Q: A histidine on a helix of the target meets both chains of this antibody Fv, and I want to understand the site around it. The target is a helix-turn-helix domain-containing protein from Treponema.

Target sequence: MSFRENLKDELTFQDMTVKELANKTGISKHTIDHYLTTNGSQPQVELAVRIAKALNVTVEYLVLGKATSELSDQSKNRISTIKKIERLPENDFNFIERIVNNLEK

Starting Fv: VH: QITLKESGPTLVKPTQTLTLTCTVSGFSLTDYEVHWIRQPPGKALEWLGVIDDDGVKMYNAAFMSRLTITKDNSKNQVVLTMNNMDPVDTATYYCARGMESRGSAEYWGQGTLVTVSS VL: DIQMTQSPSSLSASVGDRVTITCKASQDVDFFLAWYQQKPGKAPKLLIYDATNRATGVPDRFSGSGYGTDFTFTISSLQPEDIATYFCQQVILFPLTFGQGTKLEIK

The two are predicted to dock like this:
Amino acid sequence: MSFRENLKDELTFQDMTVKELANKTGISKHTIDHYLTTNGSQPQVELAVRIAKALNVTVEYLVLGKATSELSDQSKNRISTIKKIERLPENDFNFIERIVNNLEK
Amino acid sequence: QITLKESGPTLVKPTQTLTLTCTVSGFSLTDYEVHWIRQPPGKALEWLGVIDDDGVKMYNAAFMSRLTITKDNSKNQVVLTMNNMDPVDTATYYCARGMESRGSAEYWGQGTLVTVSS
Amino acid sequence: DIQMTQSPSSLSASVGDRVTITCKASQDVDFFLAWYQQKPGKAPKLLIYDATNRATGVPDRFSGSGYGTDFTFTISSLQPEDIATYFCQQVILFPLTFGQGTKLEIK
Repeated sequence: MSFRENLKDELTFQDMTVKELANKTGISKHTIDHYLTTNGSQPQVELAVRIAKALNVTVEYLVLGKATSELSDQSKNRISTIKKIERLPENDFNFIERIVNNLEK
Repeated sequence: QITLKESGPTLVKPTQTLTLTCTVSGFSLTDYEVHWIRQPPGKALEWLGVIDDDGVKMYNAAFMSRLTITKDNSKNQVVLTMNNMDPVDTATYYCARGMESRGSAEYWGQGTLVTVSS
Repeated sequence: DIQMTQSPSSLSASVGDRVTITCKASQDVDFFLAWYQQKPGKAPKLLIYDATNRATGVPDRFSGSGYGTDFTFTISSLQPEDIATYFCQQVILFPLTFGQGTKLEIK
């Protein structure tokens, strides 16, 4: 899939508008609309980094897409769990960290 | 007839707050973005900020700490507020309508010269 | 911020001459560039958008070209009413910065 398609899919997945992306990245809405509508269009590296950071994804993901990052169900579950752990309150995070450190041994 | 007109004080003392009103006609503020741009005498144009059709704002970081842009769609007005004015802020201030989210300013007001001095 | 540098800063030409003004961006702006005309004491007027497209009502003698960092604005046959200062503006990344301007005079 193209950068255009990957960007469009990610905006849909996160329920984020082009205006919101423009605000987060400092990239004009017209510029982002171009990347969403013009087949084969890609932003220069600095803009791609801004977009990826605003969406909390990698530039690799936006360029190469789901085809190169297809994950097993197990891998998807692990990633989801890690994200949940990152959002835990400090006390709960410390509890999980202690468990993980003990099991890792 | 698409028009924009800047109004407000033409003389401001240092440290005072500038408030300029852009009154628009011939288009709806719910459909177009409006930019504020200034031009110090004999110098380049400086982009200050924009308020889009949904009311989302973007400011030039150089002015962000003292700049506010608001609008009232029903009154056809866009308001620029700039705090802590300094003599270097002496400029002609323009409001302009963007070209269908292209960022390019298609229609400009006549501008208003704001002088900042004691 | 993206710096826009115009060349030349000022220019004198005769009626009928071909005039060329350049604009260089400090980083890639793709085609997201506009050209404006500003006559003394007046607000700027949009001439060219998206590097090459004439705005509504702009005469054919005005044209733009370029992509990336190097842009050219051309008046194919200078007319007396074209005395003005011309500015480029990038519209890819906030803040939407302008060039310092090129003052055009008739010999």

How should I read the comparisons?

A: That histidine is H30. Target residues have no prefix, while H: and L: mark the binder's heavy and light chains, numbered sequentially rather than by an antibody scheme. Every structure and outcome is computed, with nothing measured in a lab. Each design is compared with the baseline, the best so far.

Q: H:M58, in CDR-H2, rests against N23. Tighter or looser binding after H:M58→L?

A: Neither, really, in the prediction, so methionine stays. Leucine hardly reaches N23, and L:I92 loses a backbone hydrogen bond to T31, which suggests neither contact is decisive.

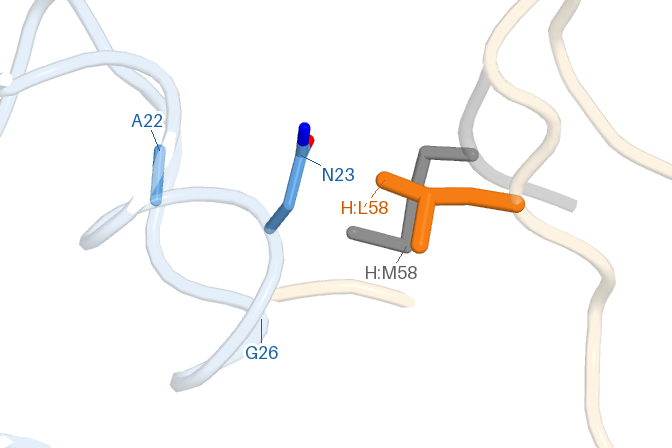
H:M58→L near A22, N23 and G26, with the old side chain gray, the new one orange and target residues blue. In every panel, a dashed line is a polar contact in that particular model; the text counts only contacts that most of the models share.

Q: Nearby H:V56 also leans on N23. Does H:V56→N damage binding?

A: It doesn't; predicted binding is stable, and the baseline stands. Asparagine only grazes N23, so close packing there seems to matter little.

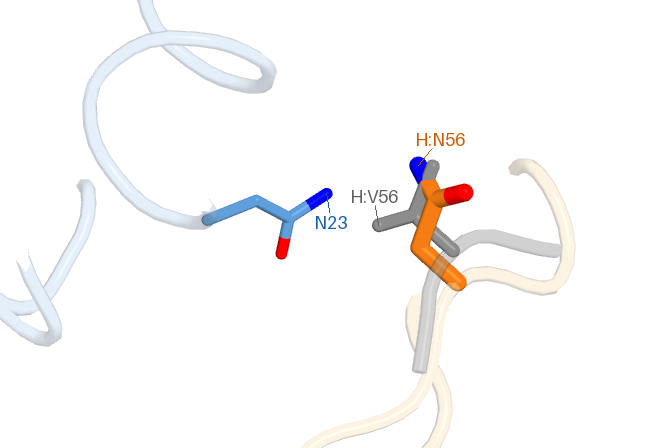
H:V56→N beside target N23.

Q: L:F32, in CDR-L1, lies against H30, T31 and H34. Does L:F32→Y improve complementarity?

A: No, predicted binding worsens, and phenylalanine stays. The variant has no reliable modelled pose, so contacts cannot explain the loss. Possibly the added hydroxyl is hard to accommodate against this helix.

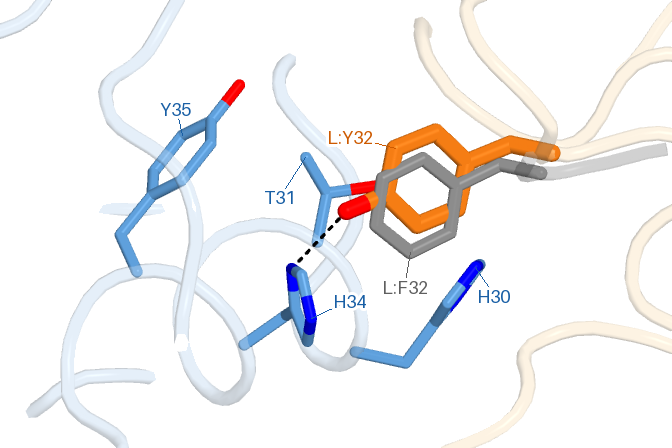
L:F32→Y with target H30, T31, H34 and Y35.

Q: H:S101, in CDR-H3, shares a backbone-to-backbone hydrogen bond with H30. Should H:S101→N bind worse than the baseline?

A: No, it is expected to bind about the same, and it isn't kept. Asparagine trades that bond for packing against K29, apparently an even exchange.

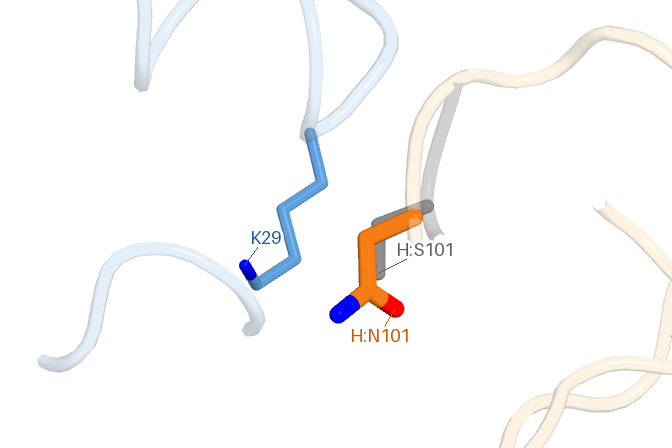
H:S101→N beside target K29.

Q: L:L93, in CDR-L3, touches I27 and R50. Does L:L93→W reduce binding?

A: Yes, it is predicted to, so leucine remains. The variant cannot be placed with confidence, and the reason is only a guess: the large, rigid indole may not fit here.

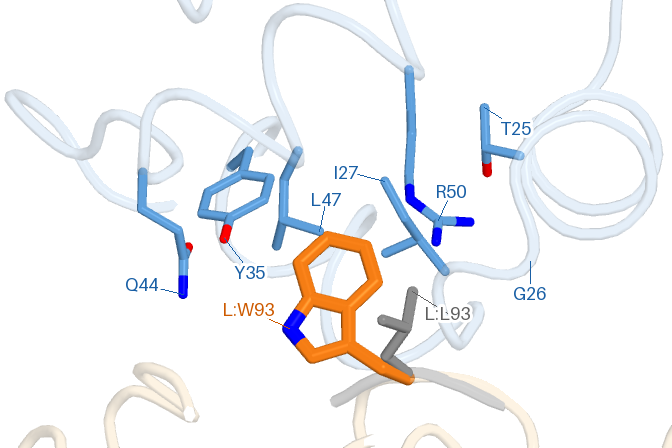
L:L93→W laid onto the earlier design's pose, with target residues including I27, L47 and R50.

Q: H:D52, in CDR-H2, only brushes K19. Where does H:D52→Y stand relative to the baseline?

A: Ahead in predicted binding, and it becomes the baseline. Tyrosine lies against both K19 and K29. Lysine has a long hydrocarbon stem beneath its charge, and covering two such stems with a ring probably explains the gain. Elsewhere, L:D30 gains a hydrogen bond to Q44, while L:I92 loses its backbone bond to T31.

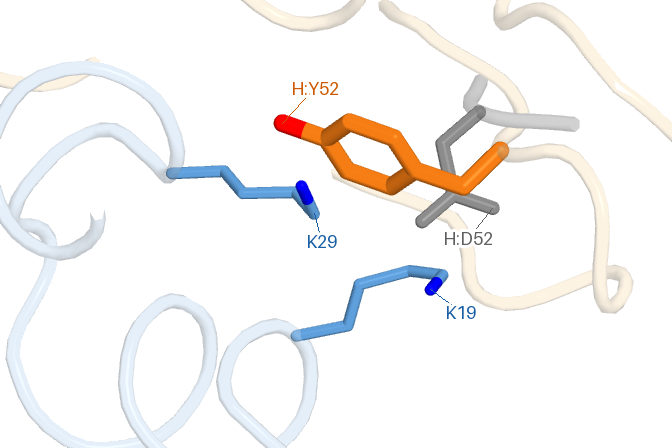
H:D52→Y with target K19 and K29.

Q: H:G103, in CDR-H3, scarcely meets H30. Is binding tighter or looser after H:G103→D?

A: Tighter, as modelled, and the change is carried forward. Aspartate hydrogen-bonds to the backbone of K29 and H30. Backbone amides near the start of a helix often lack partners, so a carboxylate likely supplies what glycine cannot. H:K57 also gains a backbone hydrogen bond to N23.

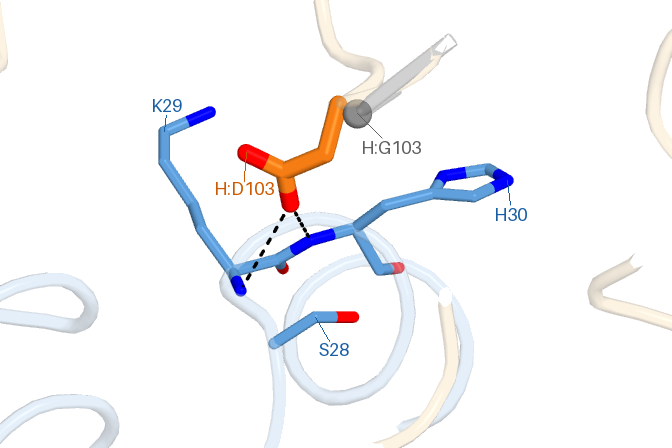
H:G103→D with target S28, K29 and H30.

Q: L:D30, in CDR-L1, now hydrogen-bonds to Q44. Does L:D30→E damage binding?

A: It doesn't; predicted binding improves, and glutamate joins the baseline. It hydrogen-bonds to Y35 and to both the side chain and backbone of Q44, and also rests against Y35. The charge is unchanged, so the extra carbon's reach is the likely benefit. The gain comes despite H:S101 losing its backbone bond to H30.

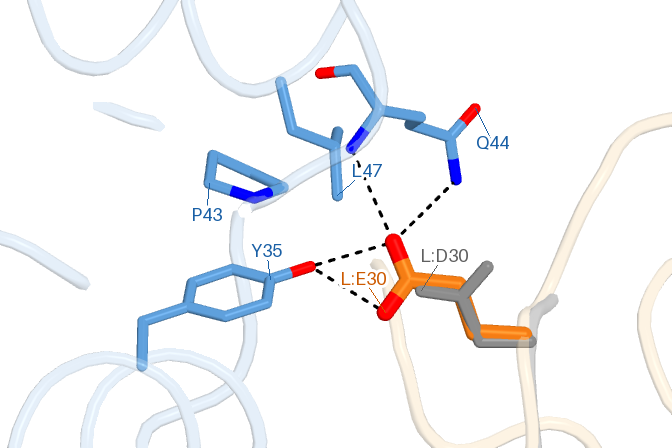
L:D30→E with target Y35, P43, Q44 and L47.

Q: In this baseline, L:L93 contacts I27, L47 and R50. Does L:L93→M improve the fit?

A: No, computed binding is unchanged, and leucine stays. Methionine keeps L47 and R50 but gives up I27, while L:I92 gains backbone hydrogen bonds to S28 and T31. A flexible nonpolar chain of similar size seems an adequate substitute.

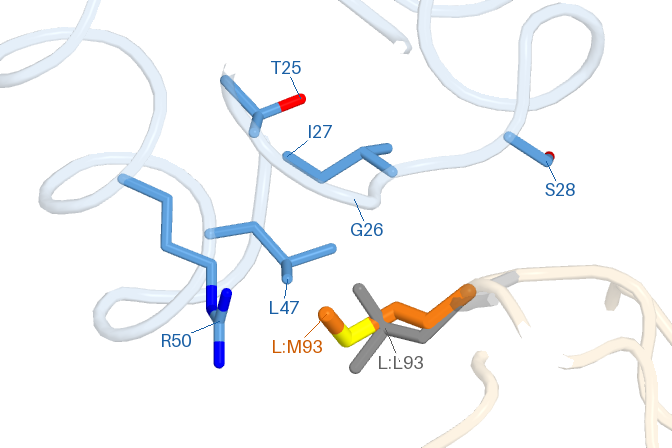
L:L93→M with target residues including I27, L47 and R50.

Q: H:Y52 lies against K19 and K29. Should the reversal H:Y52→D bind worse than the present baseline?

A: Yes, it is predicted to bind worse, so tyrosine is retained. Aspartate forms a salt bridge with K19, H:E33 picks up contacts with H30, and H:D103 bonds to S28. But the ring's packing is gone, H:D54 and H:V56 no longer pack against K19, and H:K57 loses its bond to N23. With H:D53 and H:D54 already near K19, another charge is probably worth less than the ring.

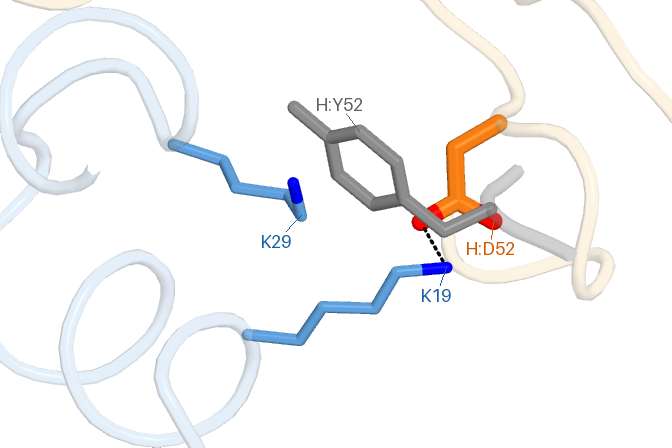
H:Y52→D with target K19 and K29.

Q: L:F32 still covers H30, T31 and H34. Does L:F32→M reduce binding?

A: No, predicted binding holds, though the baseline keeps phenylalanine. Methionine touches the same three residues. Set beside the tyrosine result, this suggests the patch needs a nonpolar partner, aromatic or not.

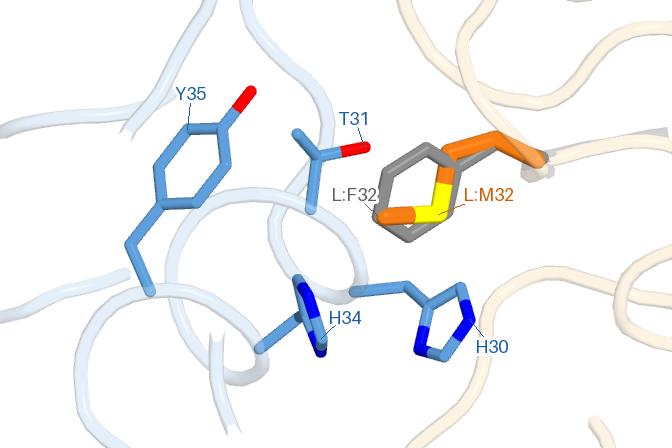
L:F32→M with target H30, T31, H34 and Y35.

Q: With leucine touching I27, L47 and R50, where does L:L93→I stand?

A: Level with the baseline in predicted binding, and it isn't adopted. Isoleucine keeps only the I27 contact. Since methionine is also tolerated and tryptophan is not, moderate size may count for more than any one contact.

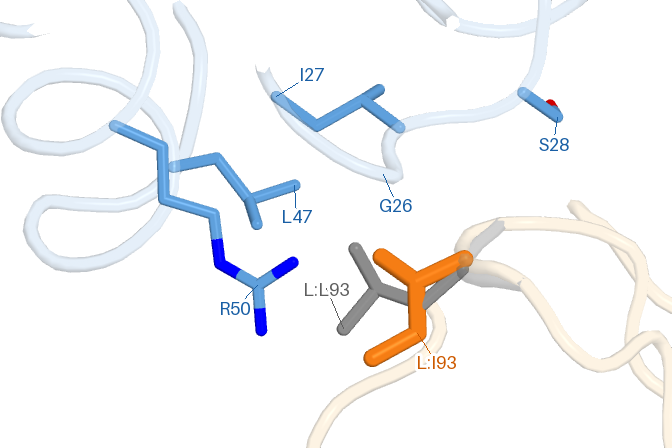
L:L93→I with target G26, I27, S28, L47 and R50.

Q: L:I92, in CDR-L3, sits against T31 and L47, and its backbone bonds to that of S28. Tighter or looser after L:I92→T?

A: Looser, by the prediction, so isoleucine stays. Threonine preserves the backbone bond but loses the packing. L:E30 also loses a hydrogen bond to Q44, though L:V91 gains a backbone bond to T31. The smaller, more polar side chain probably leaves a hydrophobic patch poorly covered.

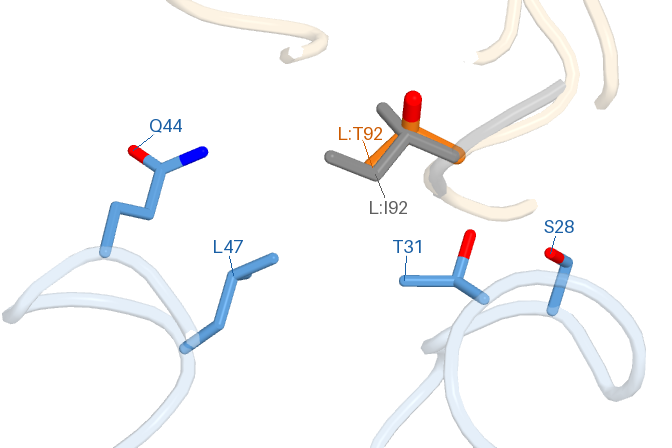
L:I92→T with target S28, T31, Q44 and L47.

Q: H:K57, in CDR-H2, reaches N23 through a backbone hydrogen bond. Does H:K57→N harm binding?

A: It doesn't; modelled binding is steady, and lysine remains. Asparagine makes the same bond, presumably because a backbone contact asks little of the side chain.

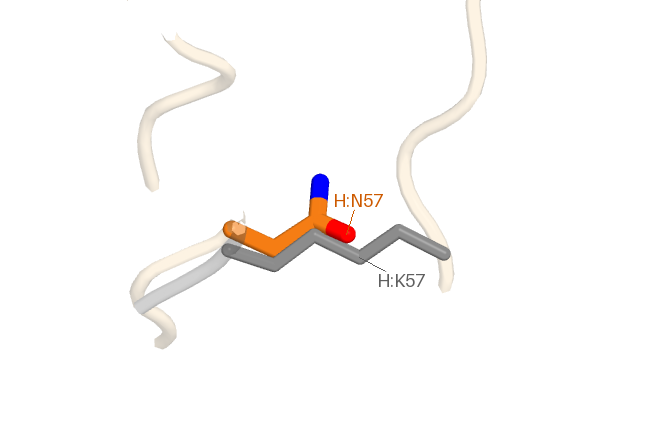
H:K57→N, with no target residue close enough to be drawn.

Q: H:D103 hydrogen-bonds to the backbone of K29 and H30. Does H:D103→E improve complementarity?

A: Not in a way that shifts predicted binding, so aspartate stays. Glutamate keeps those bonds and adds packing against S28 and K29, while L:D50 settles against H30. The carboxylate's hold on the backbone appears to be what matters, and either length provides it.

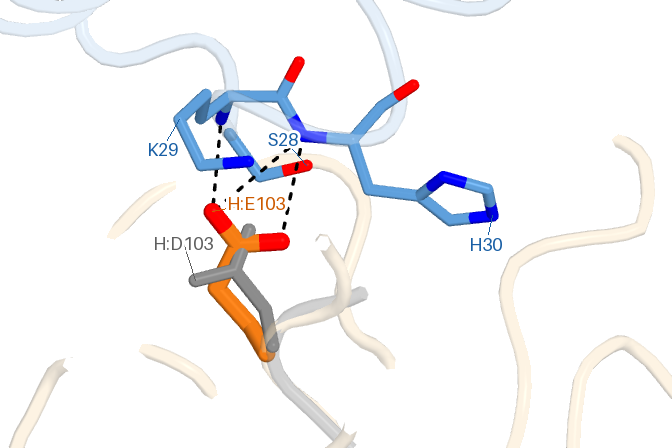
H:D103→E with target S28, K29 and H30.

Q: Which design ranks highest overall?

A: The one carrying H:D52→Y + H:G103→D + L:D30→E. It is predicted to bind far better than the start, with a confidently modelled interface, although real binding is unknown.

Its sequence: VH: QITLKESGPTLVKPTQTLTLTCTVSGFSLTDYEVHWIRQPPGKALEWLGVIYDDGVKMYNAAFMSRLTITKDNSKNQVVLTMNNMDPVDTATYYCARGMESRDSAEYWGQGTLVTVSS VL: DIQMTQSPSSLSASVGDRVTITCKASQDVEFFLAWYQQKPGKAPKLLIYDATNRATGVPDRFSGSGYGTDFTFTISSLQPEDIATYFCQQVILFPLTFGQGTKLEIK

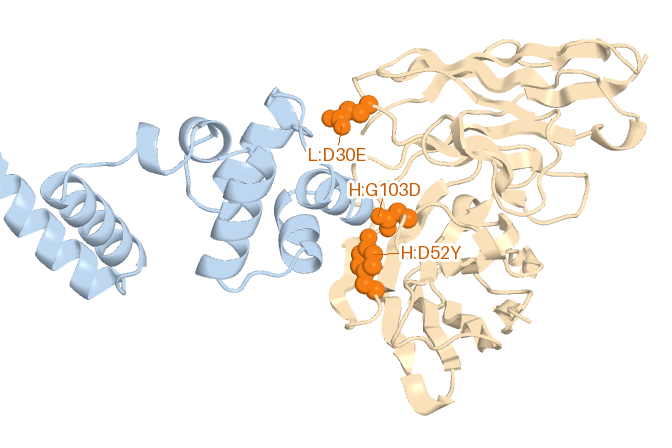
The whole final complex, with the target pale blue, the binder pale orange and side chains that differ from the start as orange spheres.

Q: What does this target want from a binder?

A: On the heavy chain, the predictions favor tyrosine over aspartate at H:52, lying against K19 and K29 while H:D53 and H:D54 form salt bridges with K19. They also favor a carboxylate of either length at H:103, facing the backbone of K29 and H30.

On the light chain, they favor glutamate at L:30 to reach Y35 and Q44, along with nonpolar packing: phenylalanine or methionine at L:32, isoleucine at L:92, and leucine, methionine or isoleucine at L:93. The CDR-L3 backbone holds the target's loop at G26 and S28. The changes tried at H:56, H:57, H:58 and H:101 make little predicted difference.

The predictions argue against tyrosine's hydroxyl at L:32, tryptophan's bulk at L:93 and small, polar threonine at L:92. They also caution against answering every lysine with another acid, since covering its stem can be worth more.